Side-chain replacements in a minibinder against a ThyX-like thymidylate synthase

A helical phenylalanine, flanked by other aromatic residues and by acidic side chains, marked the middle of the site on the target, a ThyX-like thymidylate synthase. All structures and binding effects described here were computed, and none was measured.

Target sequence: MTERINVLDKGYVRYIKHMGDDLDPVNSAKVSFAKESEEFGDREARLLAFLQREEHSSVFRHSALTFEVYAPLFVARQWWKYAVASTHLEDQNGWNESSRRYVTEIPEFYVPAPNEWRSAPENRKQGSGEPLKSLDDVEWGAWRYNDYALDIRNDFAEEYGNFWTDELTELVRTSIDLYDSAMANGICAEQARLFLPAYGLYVRWRWTVSLGAVTHFLHQRLEHDAQKEIQDYARAVFDITHEHFPVCMDTIKKS

Starting binder sequence: DFDFVIELMEEAAKYIKEEDIESLISLLEEVIERARSPSNSPKAYLLLRILIFIIKRSIKKLENR

Backbone model:
Amino acid sequence: MTERINVLDKGYVRYIKHMGDDLDPVNSAKVSFAKESEEFGDREARLLAFLQREEHSSVFRHSALTFEVYAPLFVARQWWKYAVASTHLEDQNGWNESSRRYVTEIPEFYVPAPNEWRSAPENRKQGSGEPLKSLDDVEWGAWRYNDYALDIRNDFAEEYGNFWTDELTELVRTSIDLYDSAMANGICAEQARLFLPAYGLYVRWRWTVSLGAVTHFLHQRLEHDAQKEIQDYARAVFDITHEHFPVCMDTIKKS
Amino acid sequence: DFDFVIELMEEAAKYIKEEDIESLISLLEEVIERARSPSNSPKAYLLLRILIFIIKRSIKKLENR
């Protein structure tokens, strides 16, 4: 059984526990009839697919899962926007440790790999477009062709993603140094964190939600136009949930 | 003044091809100083920063051979 799936450079989705199985929605729908199903067969699979397709959400509220999620804030904000009632155990403490705590948590940041940067979308105001591949968007103008100019343009194209990854890595390093220095010189932790770039900062929380709420999250966040990083987390949530509710999850995969 | 960026880029390409580490080090210092100029457009500044990145990696690559 999968306990944890790593996502991005430092994040993860971890299975904690669940309640129920594929029979729970079926038997909830049958509550007004004389007999519940004891085994899952083809008839139960068809009823489950019907309930899922017709969005009979009440029957999906009797099963639940608990996850632990470790994600950068710009992903977490997209997640929380659609979350149904959940418990956030560690989201406020992901970067702040009191002097009374036994273990101090070091802030961690998401830094895209050189090939993970994406361009602005061509026909939308927000979101992302194609992978960032080169400086072809830089207008070279009337730059005269010669062998050295061609060589350096090729180097710029190959190094563009490396440059941005290096720039963010250095920003993170400098930010952590300032954060540590501020605290060492008497600034309280809640103000010192102002030096940290917030949207890449990893946060950790517990997410306890019904099967219906997970299904809704997956319908929204597995779409090709969702934020790429939250799609990666949604695939991890799907894979863990699939181990416990395989028939429910197979209907999402088809739609 | 975009032409000066192109000239610096051409010098860098020449010294990289010739494997001339000392000229690359001198050029790096020149590009860093030129990047500090407040008269740079945002595009010129970006190109100068990328050029600095390329020159630094080229020097490191040549020193490690």
């Amino acid at each position: 059984m999968t306990e944890r799936i790593n996502v991005l450079d430092k994040g993860y989705v971890r299975y904690i526990k669940h309640m129920g199985d594929d029979l729970d929605p079926v038997n909830s729908a049958k509550v007004s009839f004389a007999k519940e199903s004891e085994e899952f067969g083809d008839r139960e699979a068809r009823l489950l697919a019907f309930l899922q397709r017709e969005e009979h959400s009440s029957v999906f509220r009797h099963s639940a899962l608990t996850f632990e999620v470790y994600a950068p804030l710009f992903v977490a904000r997209q997640w929380w926007k659609y979350a149904v009632a959940s418990t956030h155990l560690e989201d406020q403490n992901g970067w702040n440790e009191s002097s009374r705590r036994y273990v101090t948590e070091i802030p961690e940041f998401y830094v895209p790999a050189p090939n993970e940067w994406r361009s602005a979308p061509e026909n939308r105001k927000q979101g992302s477009g194609e992978p960032l591949k080169s400086l072809d968007d830089v207008e070279w103008g009337a730059w005269r062709y010669n062998d050295y100019a061609l060589d350096i343009r090729n180097d710029f194209a190959e190094e563009y993603g490396n440059f941005w990854t290096d720039e963010l890595t250095e920003l993170v390093r400098t930010s952590i140094d300032l954060y540590d220095s501020a605290m060492a010189n008497g600034i309280c932790a809640e103000q010192a964190r102002l030096f940290l770039p917030a949207y890449g900062l990893y946060v950790r929380w517990r997410w306890t939600v019904s099967l219906g709420a997970v299904t809704h999250f997956l319908h929204q966040r597995l779409e090709h136009d969702a934020q790429k990083e939250i799609q990666d987390y949604a695939r991890a949530v799907f894979d863990i949930t699939h181990e416990h509710f395989p028939v429910c999850m197979d209907t999402i995969k088809k739609s | 003044d975009f032409d000066f960026v192109i000239e610096l880029m051409e010098e860098a390409a020449k010294y990289i091809k010739e494997e001339d580490i000392e000229s690359l080090i001198s050029l790096l210092e020149e590009v860093i100083e030129r990047a500090r100029s407040p008269s740079n457009s945002p595009k010129a500044y970006l190109l100068l920063r990328i050029l600095i990145f390329i020159i630094k990696r080229s020097i490191k690559k040549l020193e490690n051979r």

The binder had 65 residues, so every residue numbered above 65 belongs to the target. Binder helix 1 lay along Trp143, Tyr148 and Ile152, while helix 3 covered the central Phe156 and extended to Phe163 and Glu167. Each trial was made from, and compared with, the best design so far, called the parent.

As a result of F53L in trial 1, predicted affinity decreased sharply. Phe53 on helix 3 had rested against Glu159, Asn162, Phe163 and Asp166, whereas the leucine variant could not be placed reliably on the target. Leucine is also hydrophobic, so the broad, flat ring was probably what suited this patch.

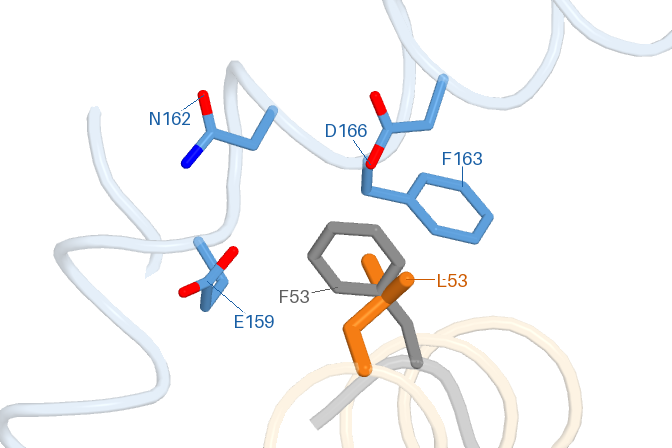
F53L beside target Glu159, Asn162, Phe163 and Asp166, with the old side chain gray, the new one orange and target residues blue. Each close-up shows one of several predicted models, with close polar atoms joined by dashes; a bond that most other predictions lack is treated as absent in the text.

In a word, the prediction for L47H+F53L in trial 2 was worse, and by a wide margin. Leu47 on helix 3 had touched Phe156, and no dependable complex emerged with the more polar histidine. Since F53L alone was damaging, the effect of histidine remained unknown.

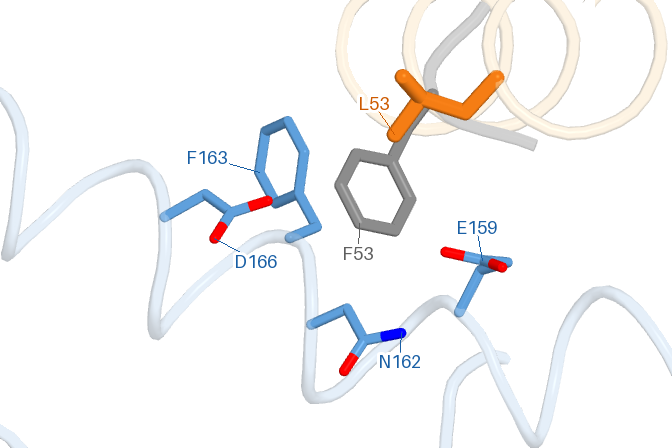
F53L with target Glu159, Asn162, Phe163 and Asp166.

For the M9V+R49E variant of trial 3, modelled binding deteriorated greatly, and its placement was uncertain. Met9 on helix 1 had reached among Trp140, Trp143, Ile152 and Phe156, while Arg49 on helix 3 had lain against Phe163 and formed a salt bridge with Glu167. Valine's shorter reach or repulsion between the glutamates could each have been responsible.

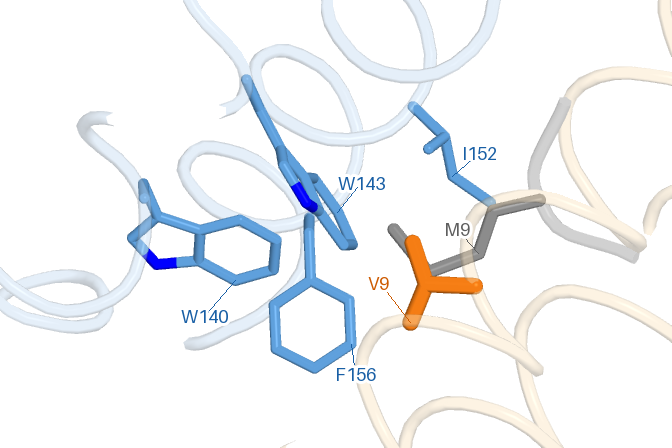
M9V with target Trp140, Trp143, Ile152 and Phe156.

With E10Y in trial 4, predicted affinity held about level. Position 10 on helix 1 exchanged a hydrogen bond to Asn146 for ring contacts with Trp143, Asn146 and Ala149, while Leu47 lost touch with Phe156. Gains and losses may have cancelled, and the parent was retained.

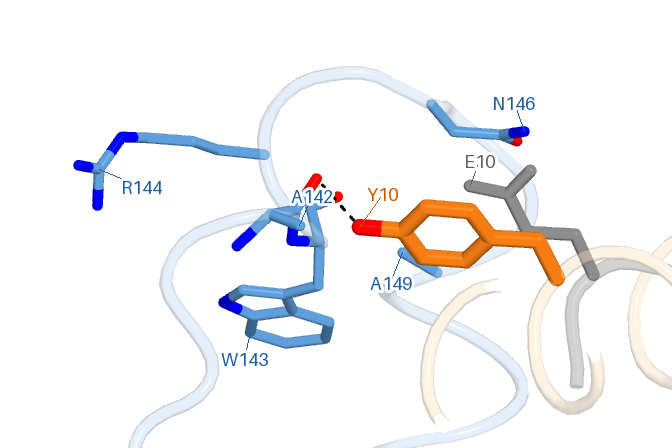
E10Y with target Trp143, Asn146 and Ala149.

The computed verdict on L51R in trial 5 was much worse. Leu51 on helix 3 had leaned on Phe156, and the arginine variant found no convincing binding position. A charge was probably costly to bury beside that ring.

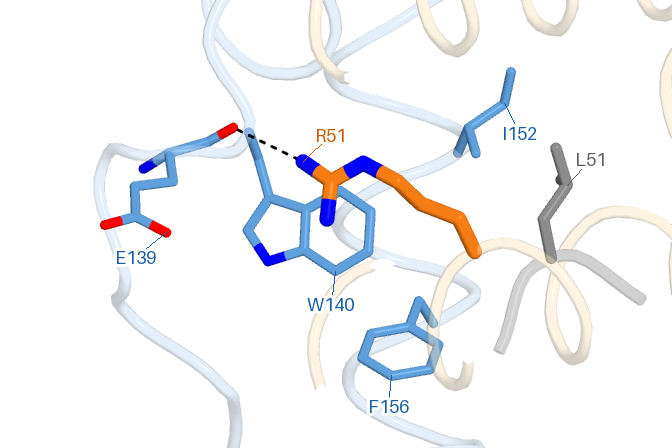
L51R with target Glu139, Trp140, Ile152 and Phe156.

For the I16K variant of trial 6, predicted binding improved. Ile16 on helix 1 had made no lasting target contact, but lysine formed a salt bridge with Asp155, and Leu47 gained contact with Trp140. The long, positive side chain apparently made use of an acidic residue bordering the hydrophobic surface. This variant became the parent.

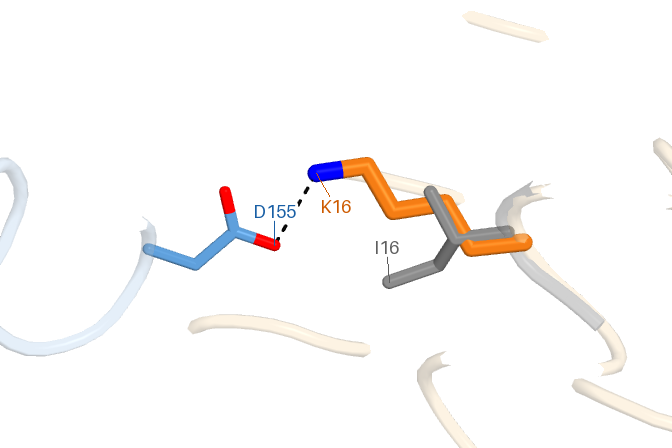
I16K with target Asp155.

As a result of R49H+R57Y in trial 7, expected affinity fell steeply, leaving no trustworthy model of the complex. The two helix 3 arginines had paired with Glu167 and Glu159, respectively. Neither tyrosine nor a mostly neutral histidine offers the same charge, a plausible explanation, although the replacements were not tested separately.

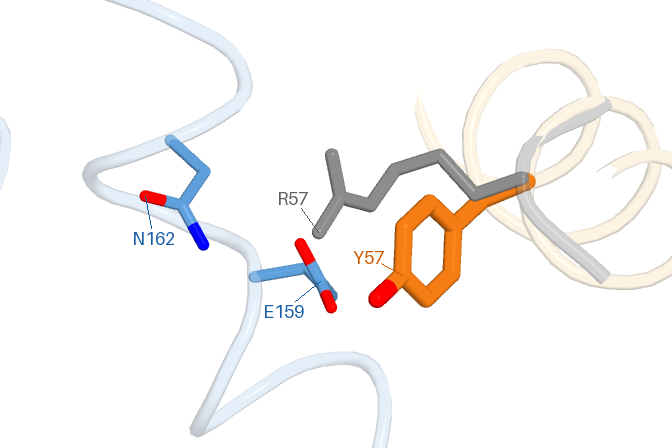
R57Y, laid onto the earlier design's pose, with target Glu159 and Asn162.

Summed up in a word, F2M+I50M+R57K in trial 8 was predicted to be better. On helix 1, Met2 reached Trp143 where Phe2 had lacked a consistent partner, and Ala12 gained contact with Ile152. On helix 3, Met50 kept the contacts of isoleucine with Phe156, Tyr160 and Phe163, and Lys57 preserved the Glu159 salt bridge. Flexible methionines may have adapted well to the aromatic surface, but no single replacement could be credited. All three were carried forward.

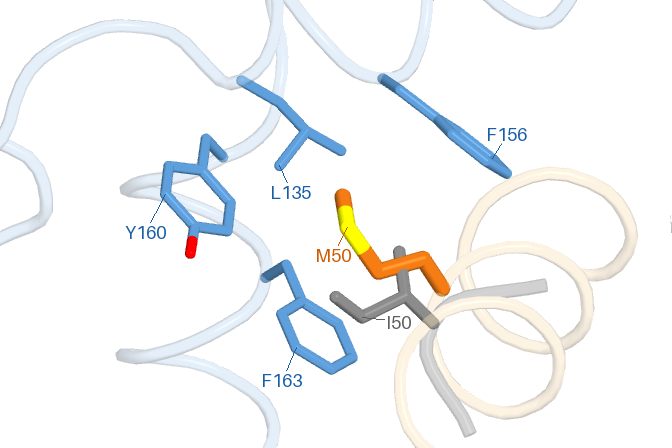
I50M with target Leu135, Phe156, Tyr160 and Phe163.

For the I6F+M9S+K43F variant of trial 9, computed binding weakened severely, and its orientation was unresolved. In the parent, Ile6 on helix 1 met Trp143, Met9 lay among Trp143, Ala149, Ile152 and Phe156, and Lys43 on helix 3 rested on Trp140. Small, polar serine would fill the space of Met9 poorly, though either new ring might also have interfered.

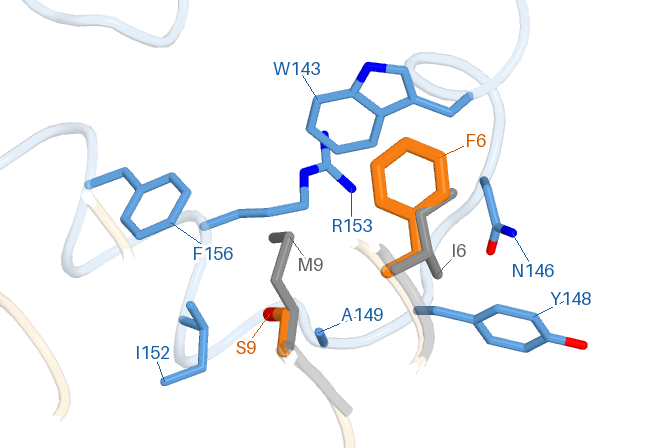
M9S and I6F, laid onto the earlier design's pose, with target Trp143, Ala149, Ile152 and Phe156.

Following K43E in trial 10, predicted affinity decreased. Lysine had lain against Trp140, whereas glutamate held no persistent contact with the target. Its shorter chain and negative charge probably suited the neighborhood of Trp140 and Glu139 less well.

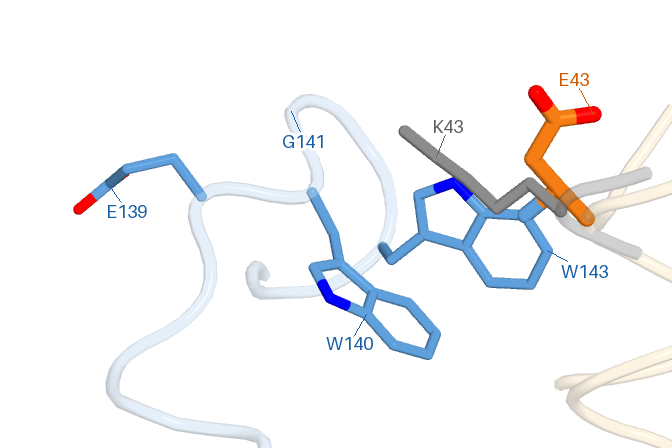
K43E with target Glu139, Trp140 and Trp143.

The one-word forecast for K43N in trial 11 was worse. Asparagine touched Glu139 in place of Trp140. Because this side chain is neutral, repulsion alone could not explain both losses at position 43, and the length of lysine probably mattered too.

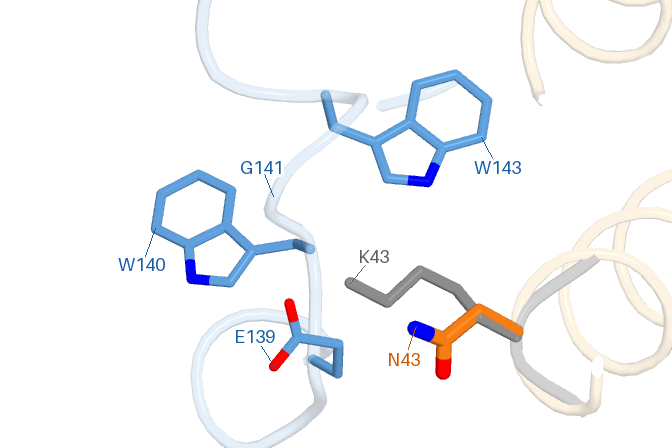
K43N with target Glu139, Trp140 and Trp143.

For the M50Y variant of trial 12, modelled binding deteriorated markedly. Tyrosine kept Phe156 and Phe163 and hydrogen-bonded to the backbone of Asp155 and Phe156, but gave up Tyr160. Although Glu10 gained a hydrogen bond to Asn146, Met9 parted from Phe156, Ala12 from Ile152 and Ile54 from Asp155. The rigid ring seemed to disturb the surrounding fit in a space that had accepted isoleucine and methionine.

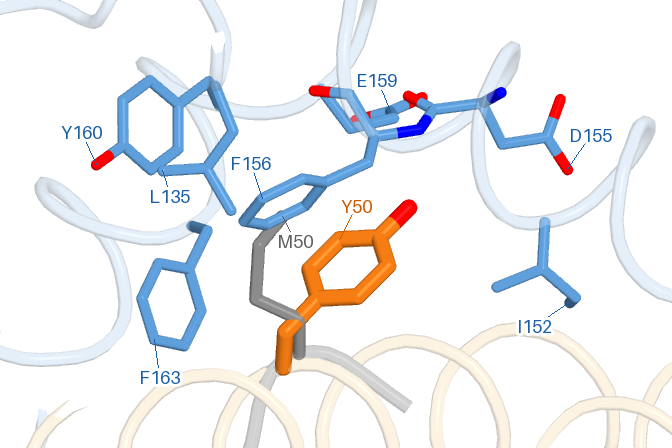
M50Y with target Asp155, Phe156, Tyr160 and Phe163.

As a result of A13L+K43Q+F53V in trial 13, predicted affinity dropped heavily, and no reliable arrangement was found. Ala13 on helix 1 had only grazed Ala149 and Ile152, Lys43 had met Trp140, and Phe53 had covered the patch around Phe163. Earlier trials made the loss of the ring a likely cause, but glutamine or crowding by leucine could have contributed.

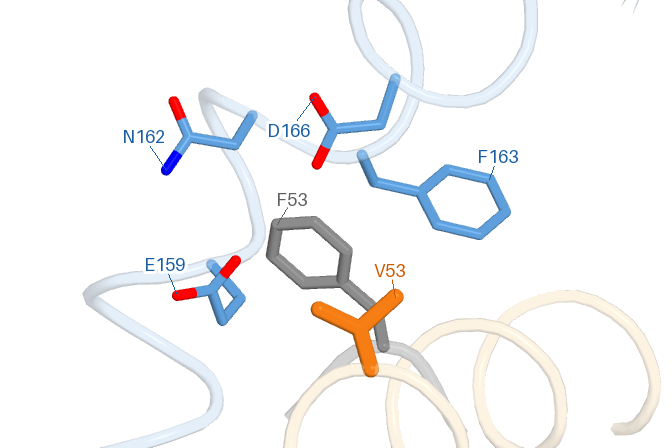
F53V with target Glu159, Asn162, Phe163 and Asp166.

In a word, E10K+K16R in trial 14 was computed to be neutral. Lys10 touched Tyr148 as glutamate had, and Arg16 kept the salt bridge to Asp155, though not the one that Lys16 also made to Asp151 in this parent. Position 10 again appeared permissive, and position 16 seemed to accept either positive side chain. The parent was unchanged.

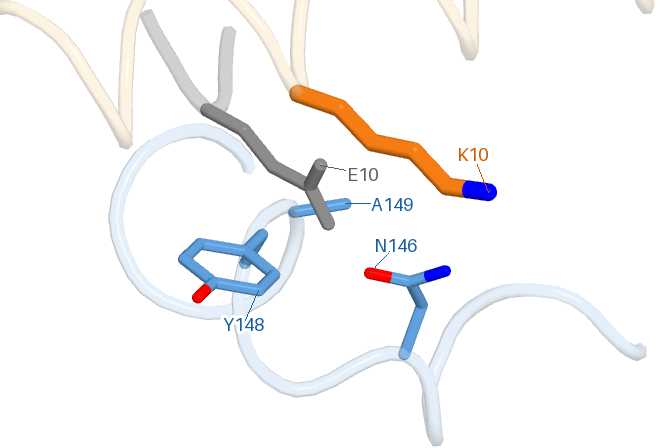
E10K with target Asn146, Tyr148 and Ala149.

For the L46K variant of trial 15, expected binding was far poorer. Leu46 on helix 3 had nestled against Trp140, Phe163 and Trp164, and the lysine variant could not be positioned with confidence. These rings probably offered too little compensation for removing a charge from water.

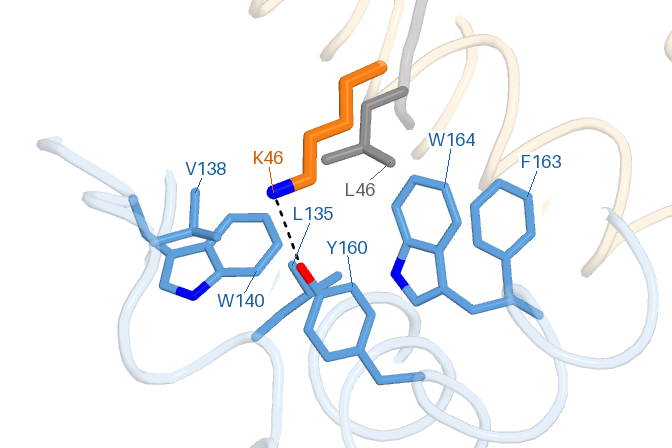
L46K with target Trp140, Tyr160, Phe163 and Trp164.

With L47K+F53E in trial 16, predicted affinity decreased greatly. Position 47 left Trp143 and Phe156 for Leu135, and position 53 retained only Glu159. Ala12 lost Ile152 and Lys57 lay less closely against Glu159, while Glu10 gained Trp143 and Met50 gained Glu159. Both replacements put charges on hydrophobic contact positions, and Glu53 faced acidic neighbors, so either could have caused the loss.

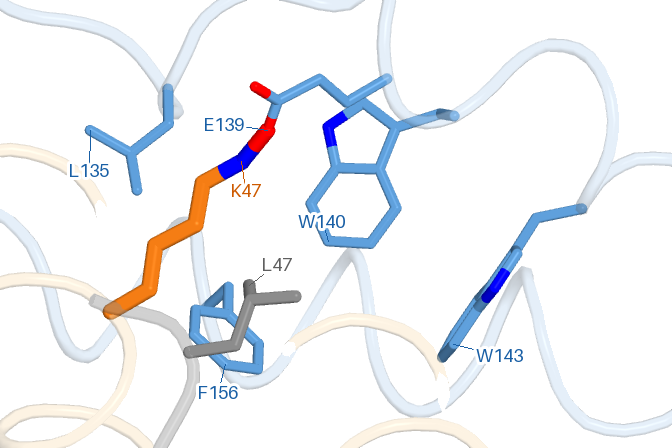
L47K with target Leu135, Trp140, Trp143 and Phe156.

The prediction for I6L+A13G in trial 17 came down to one word, better. Leu6 kept Trp143 and added Tyr145, while Gly13 brushed Tyr148 and Ile152 where alanine had brushed Ala149 and Ile152. Glu10 gained contacts with Asn146 and Ala149, and Lys43 with Glu139. Leucine's different branching or the room left by glycine may have let helix 1 settle more snugly. The pair entered the parent together.

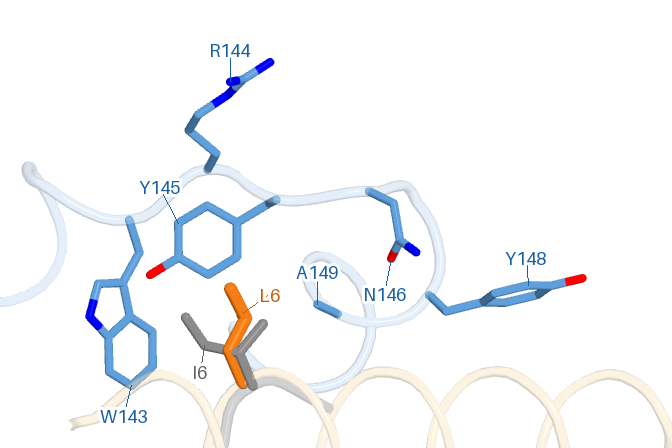
I6L with target Trp143, Tyr145, Asn146 and Ala149.

For the K43M+L46F+I54V variant of trial 18, modelled binding persisted essentially unchanged. Met43 gave up the salt bridge that lysine now made to Glu139 and only skimmed Glu139 and Trp140. Phe46 added Leu135 and Tyr160 to the Phe163 and Trp164 contacts of leucine. Val54 on helix 3 kept Asp155 and Phe156 but lost Glu159, and Met50 traded Tyr160 for Glu159. The larger ring may have offset the losses, and the parent was kept.

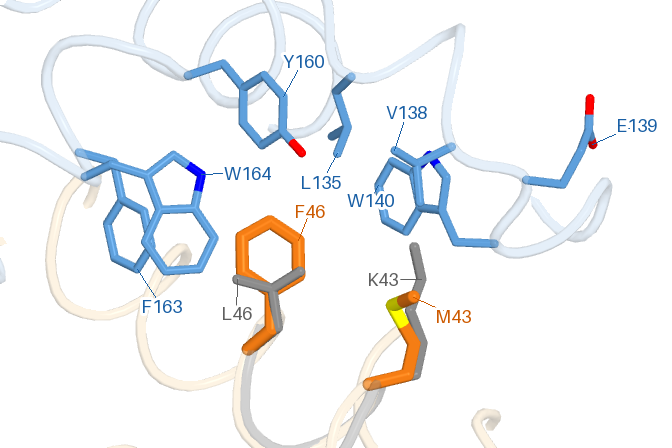
L46F and K43M with target Leu135, Glu139, Trp140, Tyr160, Phe163 and Trp164.

The best design overall came from trial 17 and carried F2M+I6L+A13G+I16K+I50M+R57K. It was predicted to bind far better than the starting design, with a confidently modelled interface.

Final binder sequence: DMDFVLELMEEAGKYKKEEDIESLISLLEEVIERARSPSNSPKAYLLLRMLIFIIKKSIKKLENR

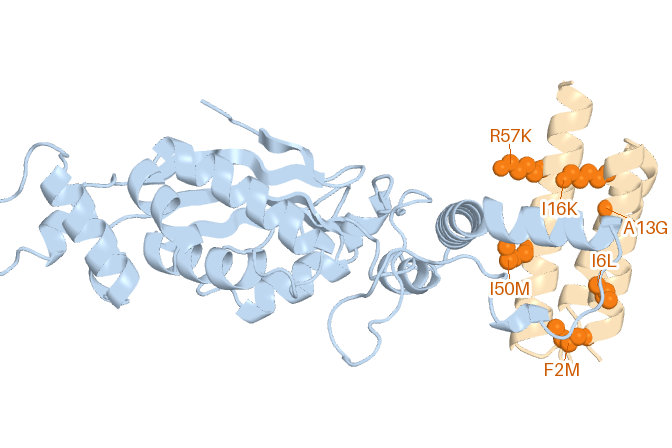
The whole final complex, with the target pale blue, the binder pale orange and side chains that differ from the start as orange spheres.

Taken together, the predictions favored a hydrophobic center against the target's aromatic residues. Helix 3 supplied phenylalanine at 53 beside Phe163, leucines at 47 and 51 against Phe156, methionine or isoleucine at 50, and leucine or possibly phenylalanine at 46 beside Trp164. Helix 1 supplied methionine at 9 near Ile152 and Phe156, with Met2 and Leu6 on Trp143 and a small residue at 13, although these preferences rested on combined replacements. Position 10 tolerated varied chemistry.

Around this center, the predictions favored long, positive side chains facing acidic partners: 16 toward Asp151 and Asp155, 43 toward Glu139 and, on less direct evidence, 49 toward Glu167 and 57 toward Glu159. They most clearly disfavored positive charges at 46 and 51, tyrosine at 50, shorter polar residues at 43, and loss of the ring at 53.